# Nanobody swaps against a DUF3846 domain-containing protein

The target was a DUF3846 domain-containing protein from the Bacillus cereus group, and the binder was a nanobody. Residues are numbered sequentially along each chain as shown, not by an antibody scheme.

Target sequence: MVLMSDTINVLHLEVEKEFIEKEVAKTDLHTLVGGDLKANNLTDTIVLWSNLNAAVLDLRPNVALVSQGNIYEYVRGNIFFTSVDEESGAAKSISEEEIEWILSKYKMTLNVNDTIAKTLVLN

Starting nanobody: DVQLVESGGGLVQPGGSLRLSCAASESNFRFSVLAWYRQGPGEQRELVAVIQYDGSADYADSVKGRFTISRDNAKNMVYLLMSNLRPEDTAVYYCNRVFGGPWGQGTQVTVSS

In silico complex, binder last:
């Protein structure tokens, strides 16, 4: 069949930047976070990918994950989102519907000292 | 890569109203968190209002209840409706992305009796 680089569409979020859609070769996904990948399953089909070694590397906070009014994880460093192939567990292109879901859960608030907090409010 | 262009400023009496507009490029607008800032004579630029993708907004205390920020993602537009204007609202108003970008020329609002 075709012997071309296998690319997927991802939603990328760098520390202190806005979302951007990117086409990225699957073999280069790790470069988006600067190292080995860590998965956070947000839904049955949506995965948040971050740097597995973010705490050891002391990467800056990016987004807090909130469930039932409680922060259960502070995600550090640059991140990206993909869909997942449920059979293989492999990343695949994020769909438009999945992007809209992420945006509906994403909040940015301006704190007292003009500091911006980023959260994903999942439940 | 595209500059934000402000418009809608003018001279208005205290208690009056104006609507400012901010036109942005077509790309990446849906993901942008946008804000209005203002800079009065001899002052530093200050944040006035911020609006997220979903239309949720936040305001500086000095303008709460008088100003309303809104966005139209289909048209790549952000608006600032200013009501019950006061002389201290006199400033050049700027639109920008919260995480930076080049500043436009701004639009002058003058509130004078």
């Amino acid at each position: 069949m075709v012997l071309m680089s296998d690319t997927i569409n991802v939603l990328h979020l760098e520390v202190e930047k806005e979302f951007i859609e990117k086409e990225v070769a699957k073999t280069d996904l790790h470069t988006l976070v600067g190292g080995d990948l860590k998965a956070n399953n947000l839904t049955d089909t949506i995965v948040l990918w971050s740097n597995l070694n973010a705490a050891v590397l002391d990467l800056r906070p990016n987004v807090a994950l909130v469930s039932q009014g409680n922060i259960y994880e502070y995600v550090r460093g640059n991140i990206f989102f993909t869909s997942v192939d449920e059979e293989s567990g492999a990343a695949k292109s994020i769909s438009e519907e999945e992007i809209e879901w992420i945006l509906s859960k994403y909040k940015m608030t301006l704190n007292v000292n003009d500091t911006i907090a980023k959260t994903l409010v999942l439940n | 890569d595209v500059q934000l262009v402000e418009s809608g400023g003018g001279l208005v009496q205290p208690g009056g109203s104006l609507r400012l507009s901010c036109a942005a490029s077509e790309s990446n607008f849906r993901f942008s968190v946008l804000a209005w800032y203002r800079q009065g004579p001899g002052e530093q630029r200050e944040l006035v209002a911020v609006i997220q993708y979903d239309g949720s907004a936040d305001y500086a205390d000095s303008v709460k209840g008088r100003f309303t920020i809104s966005r139209d993602n289909a048209k790549n537009m952000v608006y600032l409706l200013m009501s019950n204007l006061r002389p201290e609202d006199t400033a050049v108003y700027y639109c920008n992305r919260v995480f930076g970008g080049p500043w436009g020329q701004g639009t002058q609002v003058t509130v004078s009796s």

The structures were modelled and the effects on binding computed; plausible as they may be, none has been measured.

## The site

The modelled site combined three kinds of surface. A helix offered the target's Glu96 and Glu100 beside Ile99 and Leu103. Strands supplied a greasy patch that included Leu11, Leu13, Met108, Leu110 and Ile116, with Lys107 and Lys118 near it. A loop, Glu16 to Phe19, completed the site.

In the starting nanobody, the first binding loop (CDR1) faced the helix and the 16–19 loop. Its Arg30 formed salt bridges with Glu96 and Glu100, and its Phe31 lay among Leu11, Phe19, Glu21, Ile99 and Leu103. CDR2 reached the helix through Tyr53 and the strands through Gln52 and Asp54, while CDR3 placed Phe99 between the loop and the strands. This nanobody was the first parent.

## Glycine for Asn28 and tyrosine for Arg30

Both swaps lay in CDR1. Asn28 only grazed the target's Ile20, whereas Arg30 held salt bridges with Glu96 and Glu100. With glycine in place of Asn28 and tyrosine in place of Arg30, the variant came out behind in the prediction, and the parent was kept. Neither new residue could be placed reliably in the model. Tyrosine carries no positive charge to pair with the two glutamates, a likely reason for the drop, though the swaps were not separated.

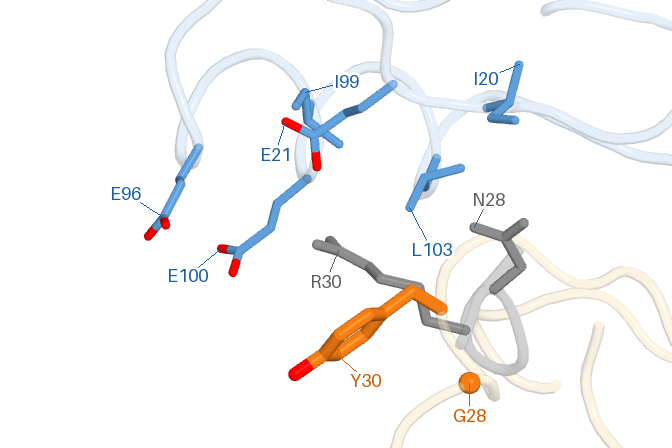
Tyrosine in place of Arg30 and glycine in place of Asn28, with the old side chains in gray, the new ones in orange and target residues including Glu96, Glu100 and Leu103 in blue. These views use one predicted model apiece and draw its polar contacts as dashes; the discussion ignores those that don't recur across predictions.

## Asparagine for Gln52 and tyrosine for Phe99

Gln52, in CDR2, packed on the target's Met108 and hydrogen-bonded to its backbone. Phe99, in CDR3, lay against Glu16, Lys17, Glu18, Met108, Ile116 and Lys118. The variant with asparagine in place of Gln52 and tyrosine in place of Phe99 had much higher predicted affinity, and it became the new parent. Asn52 kept the bond to the Met108 backbone and now packed on Lys107. Tyr99 kept most of its predecessor's contacts and added a hydrogen bond to Lys118. That polar contact, unavailable to phenylalanine's side chain, may have contributed, but the gain belongs to the pair.

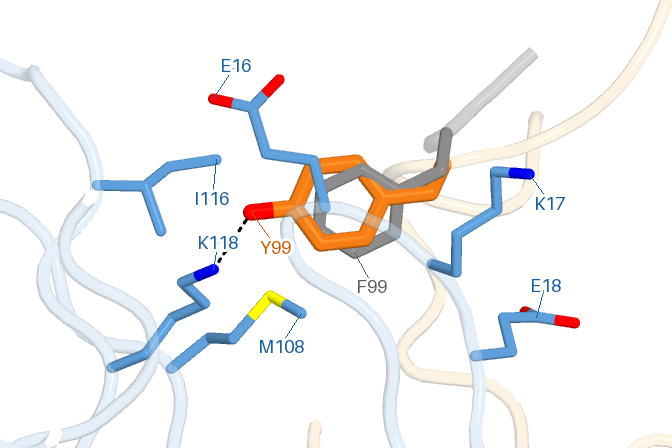
Tyrosine in place of Phe99, with target residues Glu16, Lys17, Glu18, Met108, Ile116 and Lys118.

## Glycine for Tyr53 and alanine for Tyr99

Tyr53, in CDR2, hydrogen-bonded to the target's Glu100 and packed on Leu103. Tyr99 covered Glu16, Lys17, Met108 and Lys118 and hydrogen-bonded to Lys118. Glycine in place of Tyr53, together with alanine in place of Tyr99, was predicted to destabilize the complex strongly, so the parent stood. Gly53 made no lasting contact with the target, and Ala99 touched only Glu18. A new hydrogen bond from the nanobody's Ser56 to Lys107 did not make up the difference. The likely cause was the loss of two large aromatic side chains at once, with their shares unknown.

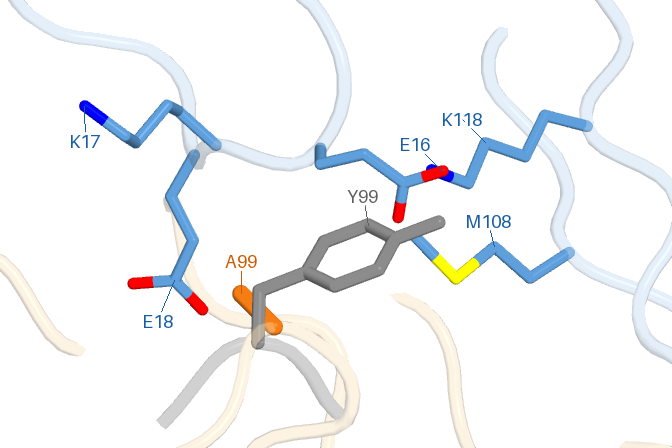
Alanine in place of Tyr99, with target residues Glu16, Lys17, Glu18, Met108 and Lys118.

## Lysine for Arg30 and glycine for Asn52

In this parent Arg30 formed salt bridges with three target glutamates, Glu21, Glu96 and Glu100. Asn52 packed on Lys107 and hydrogen-bonded to the Met108 backbone. Lysine in place of Arg30 and glycine in place of Asn52 were expected to reduce affinity sharply, and neither was carried forward. Lys30 kept only the salt bridge with Glu96, and Gly52 merely brushed Met108 and Leu110. The nanobody's Asp54 also lost its salt bridge with Lys107. Fewer polar and charged contacts probably explain the fall, but the variant does not show which swap mattered more.

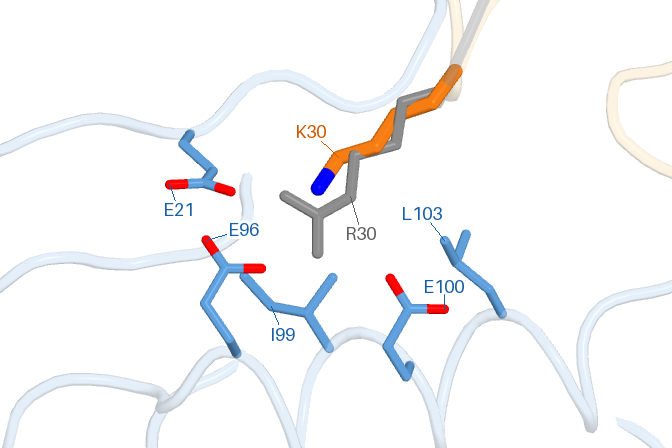
Lysine in place of Arg30, with target residues Glu21, Glu96, Ile99, Glu100 and Leu103.

## Phenylalanine for Val33

Val33, in CDR1, packed on the target's Tyr106 and Met108. Phenylalanine in its place, a single swap, came out ahead in the prediction and joined the parent. Phe33 kept both contacts, extended to Leu13, Glu18 and Phe19, and formed a hydrogen bond to Glu18 through its own backbone. The larger hydrophobic side chain probably filled more of this mostly greasy pocket.

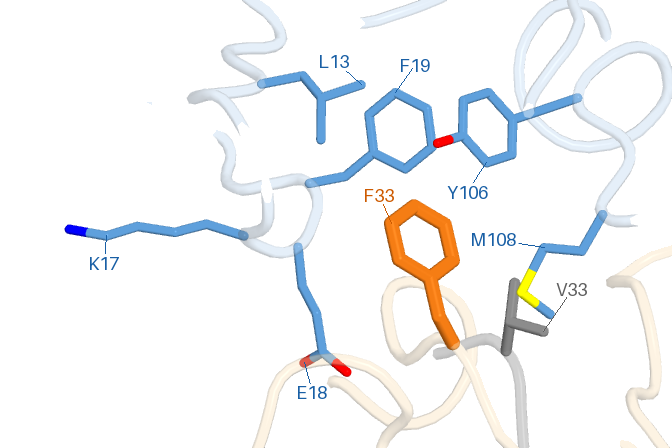
Phenylalanine in place of Val33, with target residues Leu13, Lys17, Glu18, Phe19, Tyr106 and Met108.

## Glutamate for Ser56

Ser56, in CDR2, made only marginal contact with the target's Lys107. For glutamate in its place, the predicted effect was negative, and serine was retained. This happened even though Glu56 formed a salt bridge with Lys107. The nanobody's Val50 lost its contact with Ile116, but the contacts do not really explain the result. Lys107 was already paired with Asp54, so a second acid may have added little.

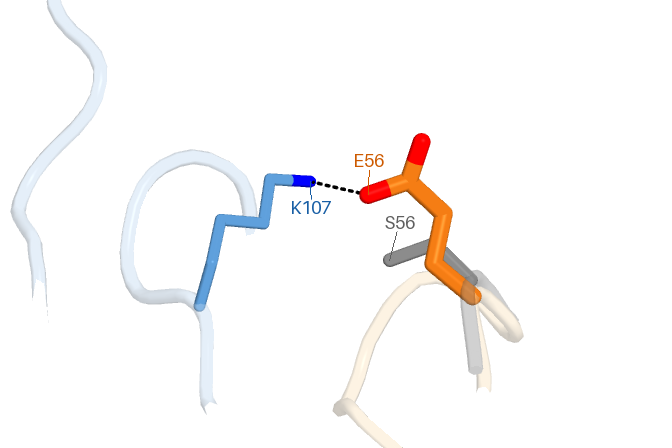
Glutamate in place of Ser56, with target residue Lys107.

## Methionine for Phe31

Phe31, in CDR1, sat among the target's Leu11, Phe19, Ile20, Glu21, Ile99 and Leu103. With methionine in its place, predicted affinity was about the same, and the parent was left unchanged. Met31 still packed on Leu11, Phe19, Glu21 and Leu103, giving up Ile20 and Ile99. Another sizeable hydrophobic side chain apparently served nearly as well here, aromatic or not.

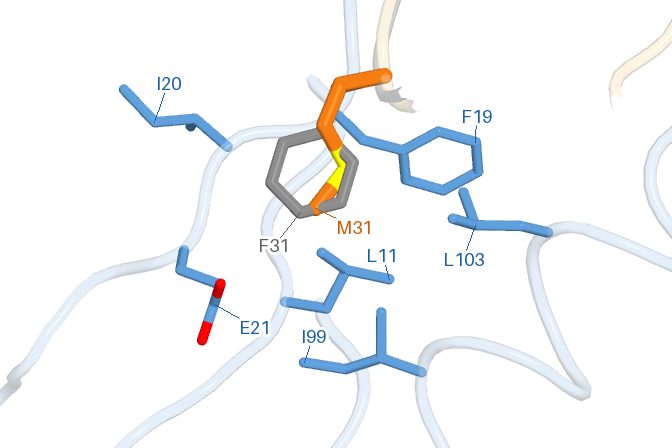
Methionine in place of Phe31, with target residues Leu11, Phe19, Ile20, Glu21, Ile99 and Leu103.

## Leucine for Phe31 and for Ser32

This variant put leucine in place of both Phe31, with the broad contacts just described, and its neighbor Ser32, which hydrogen-bonded to the target's Glu18. The prediction showed no clear difference from the parent, which stayed in place. Leu31 packed only on Phe19 and Leu103, and Leu32 hardly met Glu18. The contacts lost would have suggested a penalty, and those that remained do not explain its absence. Offsetting effects of the two swaps cannot be excluded.

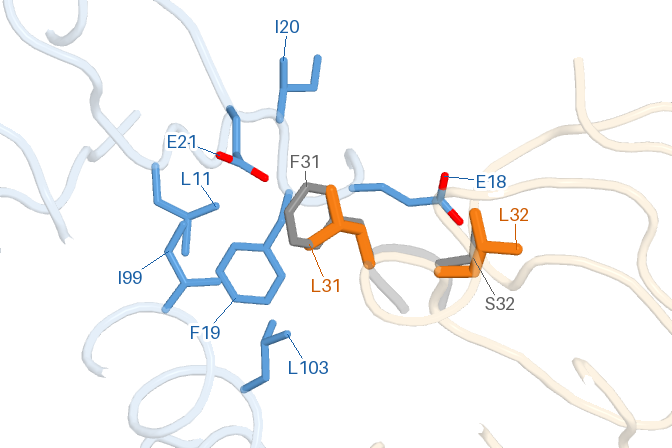
Leucine in place of Phe31 and Ser32, with target residues including Leu11, Glu18, Phe19, Ile99 and Leu103.

## Leucine for Phe33

Phe33 packed on the target's Leu13, Glu18, Phe19, Tyr106 and Met108, and its backbone hydrogen-bonded to Glu18. Leucine in its place neither raised nor lowered predicted affinity appreciably, and Phe33 remained. Leu33 kept the backbone bond and the packing on Glu18, Tyr106 and Met108, but lost Leu13 and Phe19. The nanobody's Tyr53 picked up contacts with Phe19 and Tyr106. Hydrophobic bulk, rather than an aromatic ring, may therefore be what this position needs.

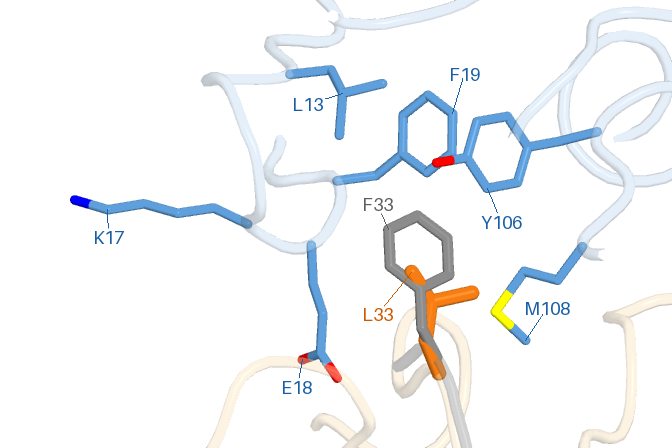
Leucine in place of Phe33, with target residues Leu13, Lys17, Glu18, Phe19, Tyr106 and Met108.

## Leucine for Tyr99

Tyr99 packed on the target's Glu16, Lys17 and Lys118 and hydrogen-bonded to Lys118. This variant changed nothing else, placing leucine there. Its predicted affinity was lower, and tyrosine was kept. Leu99 still packed on Glu16 and Lys17 and gained Glu18 and Met108, but contact with Lys118 was gone. Leucine cannot replace tyrosine's polar hydroxyl, which probably counted among these charged residues.

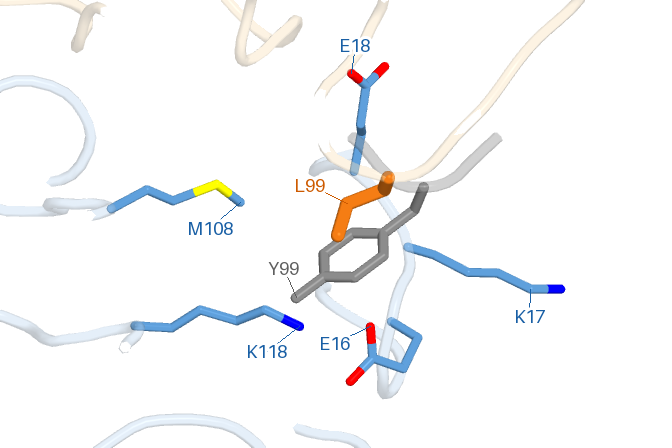
Leucine in place of Tyr99, with target residues Glu16, Lys17, Glu18, Met108 and Lys118.

## Proline for Phe33 and isoleucine for Asp54

Phe33 filled the pocket around the target's Leu13, Phe19 and Met108, while Asp54, in CDR2, formed a salt bridge with Lys107. Proline in place of Phe33 and isoleucine in place of Asp54 left the variant far behind the parent in the prediction, and both were dropped. Pro33 touched only Glu18 and Met108, and its backbone bond to Glu18 was lost. Ile54 packed on Leu103 and Ser104 instead of pairing with Lys107. Lost hydrophobic bulk and lost charge pairing both fit the result, and the variant cannot apportion them.

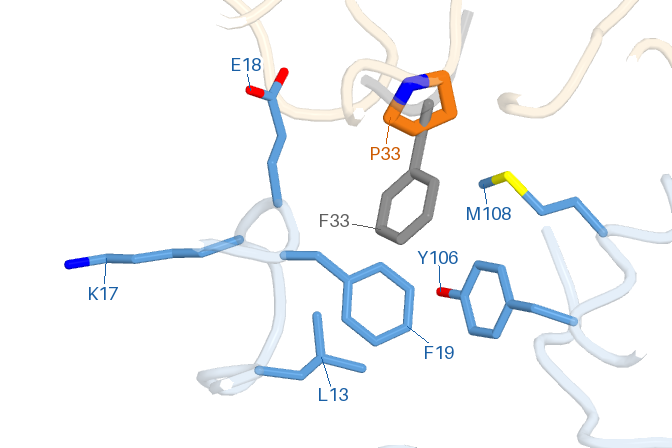
Proline in place of Phe33, with target residues Leu13, Lys17, Glu18, Phe19, Tyr106 and Met108.

## Isoleucine for Arg97

Arg97, in CDR3, packed on the target's Glu18 and formed a salt bridge with it. Isoleucine in its place was predicted to destabilize the complex, and arginine stayed. Ile97 still packed on Glu18, so the missing positive charge is the likeliest reason. Small losses elsewhere, from Val50 and Asn52, may also have played a part.

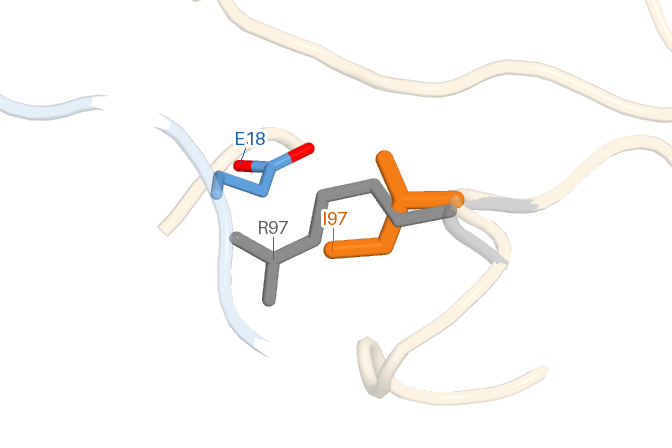
Isoleucine in place of Arg97, with target residue Glu18.

## Glycine for Ser56

Ser56 was changed again, this time to glycine; the serine had only grazed the target's Lys107. The variant was expected to bind much more weakly, and the parent was retained. Gly56 made no steady contact, Val50 lost Ile116 and Asn52 lost its packing on Met108. So large a drop is not explained by the little that Ser56 itself touched.

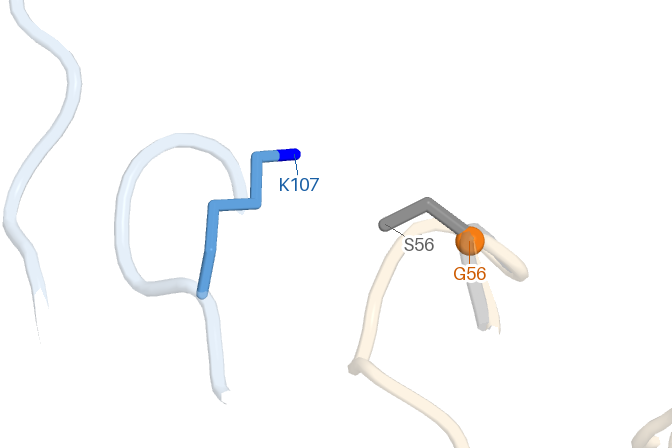
Glycine in place of Ser56, with target residue Lys107.

## Serine for Tyr53 and alanine for Tyr99

Tyr53 hydrogen-bonded to the target's Glu100 and packed on it and Leu103, while Tyr99 held Glu16, Lys17 and Lys118. With serine in place of Tyr53 and alanine in place of Tyr99, predicted affinity was far lower, and the parent stood. Ser53 hydrogen-bonded to the Leu103 backbone, and Ala99 packed on Lys17 and Glu18. Phe33 also lost Leu13 and its backbone bond to Glu18. Two small side chains probably could not cover what two tyrosines had, although the swaps again came together.

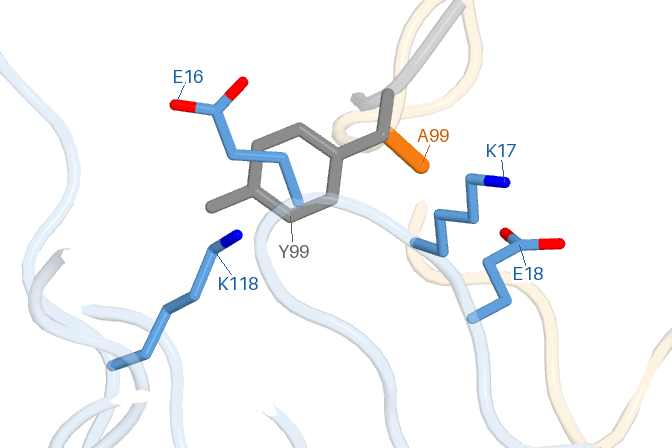
Alanine in place of Tyr99, with target residues Glu16, Lys17, Glu18 and Lys118.

## Tyrosine for Val50

Val50, in CDR2, packed on the target's Met108, Leu110 and Ile116. Tyrosine in its place, made alone, had a strongly negative predicted effect, and valine was kept. Tyr50 hydrogen-bonded to the Leu110 backbone but lost Ile116, while Phe33 lost Leu13 and Phe19. The larger side chain probably disturbed the packing around it.

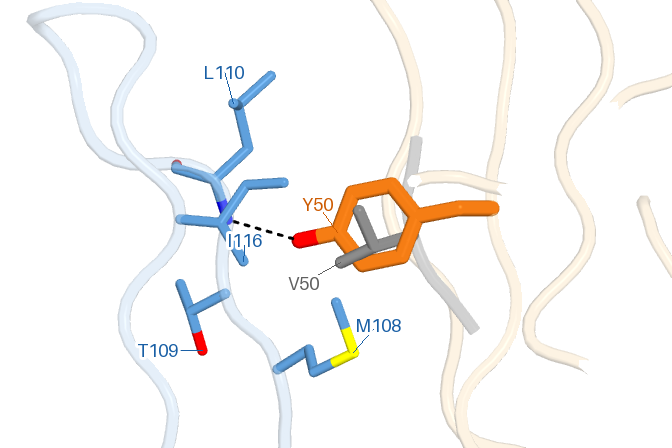
Tyrosine in place of Val50, with target residues Met108, Thr109, Leu110 and Ile116.

## Serine for Asn52 and valine for Tyr59

Asn52 packed on the target's Lys107 and Met108 and hydrogen-bonded to the Met108 backbone. Tyr59, also in CDR2, only skimmed Leu110. Serine in place of Asn52 and valine in place of Tyr59 came out behind in the prediction, and neither was adopted. Ser52 kept the backbone bond but lost the packing, and Val59 touched Leu110 as lightly as tyrosine had. Serine's smaller size may account for the loss, though the swap at 59 cannot be ruled out.

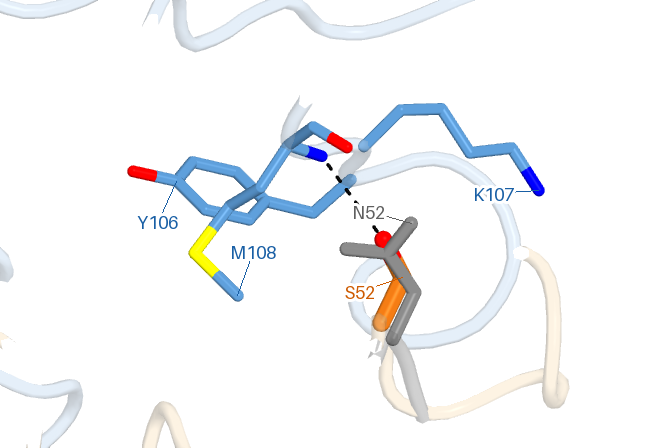
Serine in place of Asn52, with target residues Tyr106, Lys107 and Met108.

## The best design

The overall best was the parent carrying Phe33, Asn52 and Tyr99, with a predicted affinity far above that of the starting nanobody.

Final nanobody: DVQLVESGGGLVQPGGSLRLSCAASESNFRFSFLAWYRQGPGEQRELVAVINYDGSADYADSVKGRFTISRDNAKNMVYLLMSNLRPEDTAVYYCNRVYGGPWGQGTQVTVSS

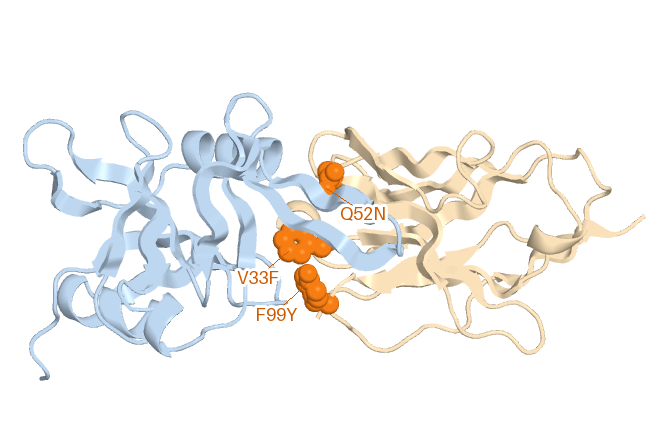
The whole final complex, with the target in pale blue, the binder in pale orange and the side chains that differ from the start as orange spheres.

## What this target wants from a binder

The predictions favored a binder that matched each part of the site in kind. Toward the acidic helix, they favored arginine at position 30. Tyrosine and even lysine accompanied losses there, though always alongside a second swap. Arginine at 97 had clearer support, since isoleucine alone did worse opposite the target's Glu18.

For the greasy center, position 33 favored a large hydrophobic side chain: phenylalanine beat valine, and leucine roughly matched phenylalanine. Position 31 tolerated methionine, and also leucine when Ser32 changed with it. Position 50 favored compact valine over tyrosine.

At position 99, tyrosine was favored over leucine, the one comparison made there in isolation. Its advantage over phenylalanine came bundled with asparagine at 52. Asparagine itself looked better than glycine or serine, but only in paired variants. The same caution applies to Tyr53 and Asp54, whose replacements always came with another swap.

The predictions advise against stripping large side chains from positions 53 and 99 together, losing positive charge opposite the target's glutamates, or crowding position 50. They also favored leaving Ser56 alone, for reasons the contacts do not reveal. There, even a new salt bridge to Lys107 came with lower predicted affinity, a reminder that an added contact is not necessarily a gain.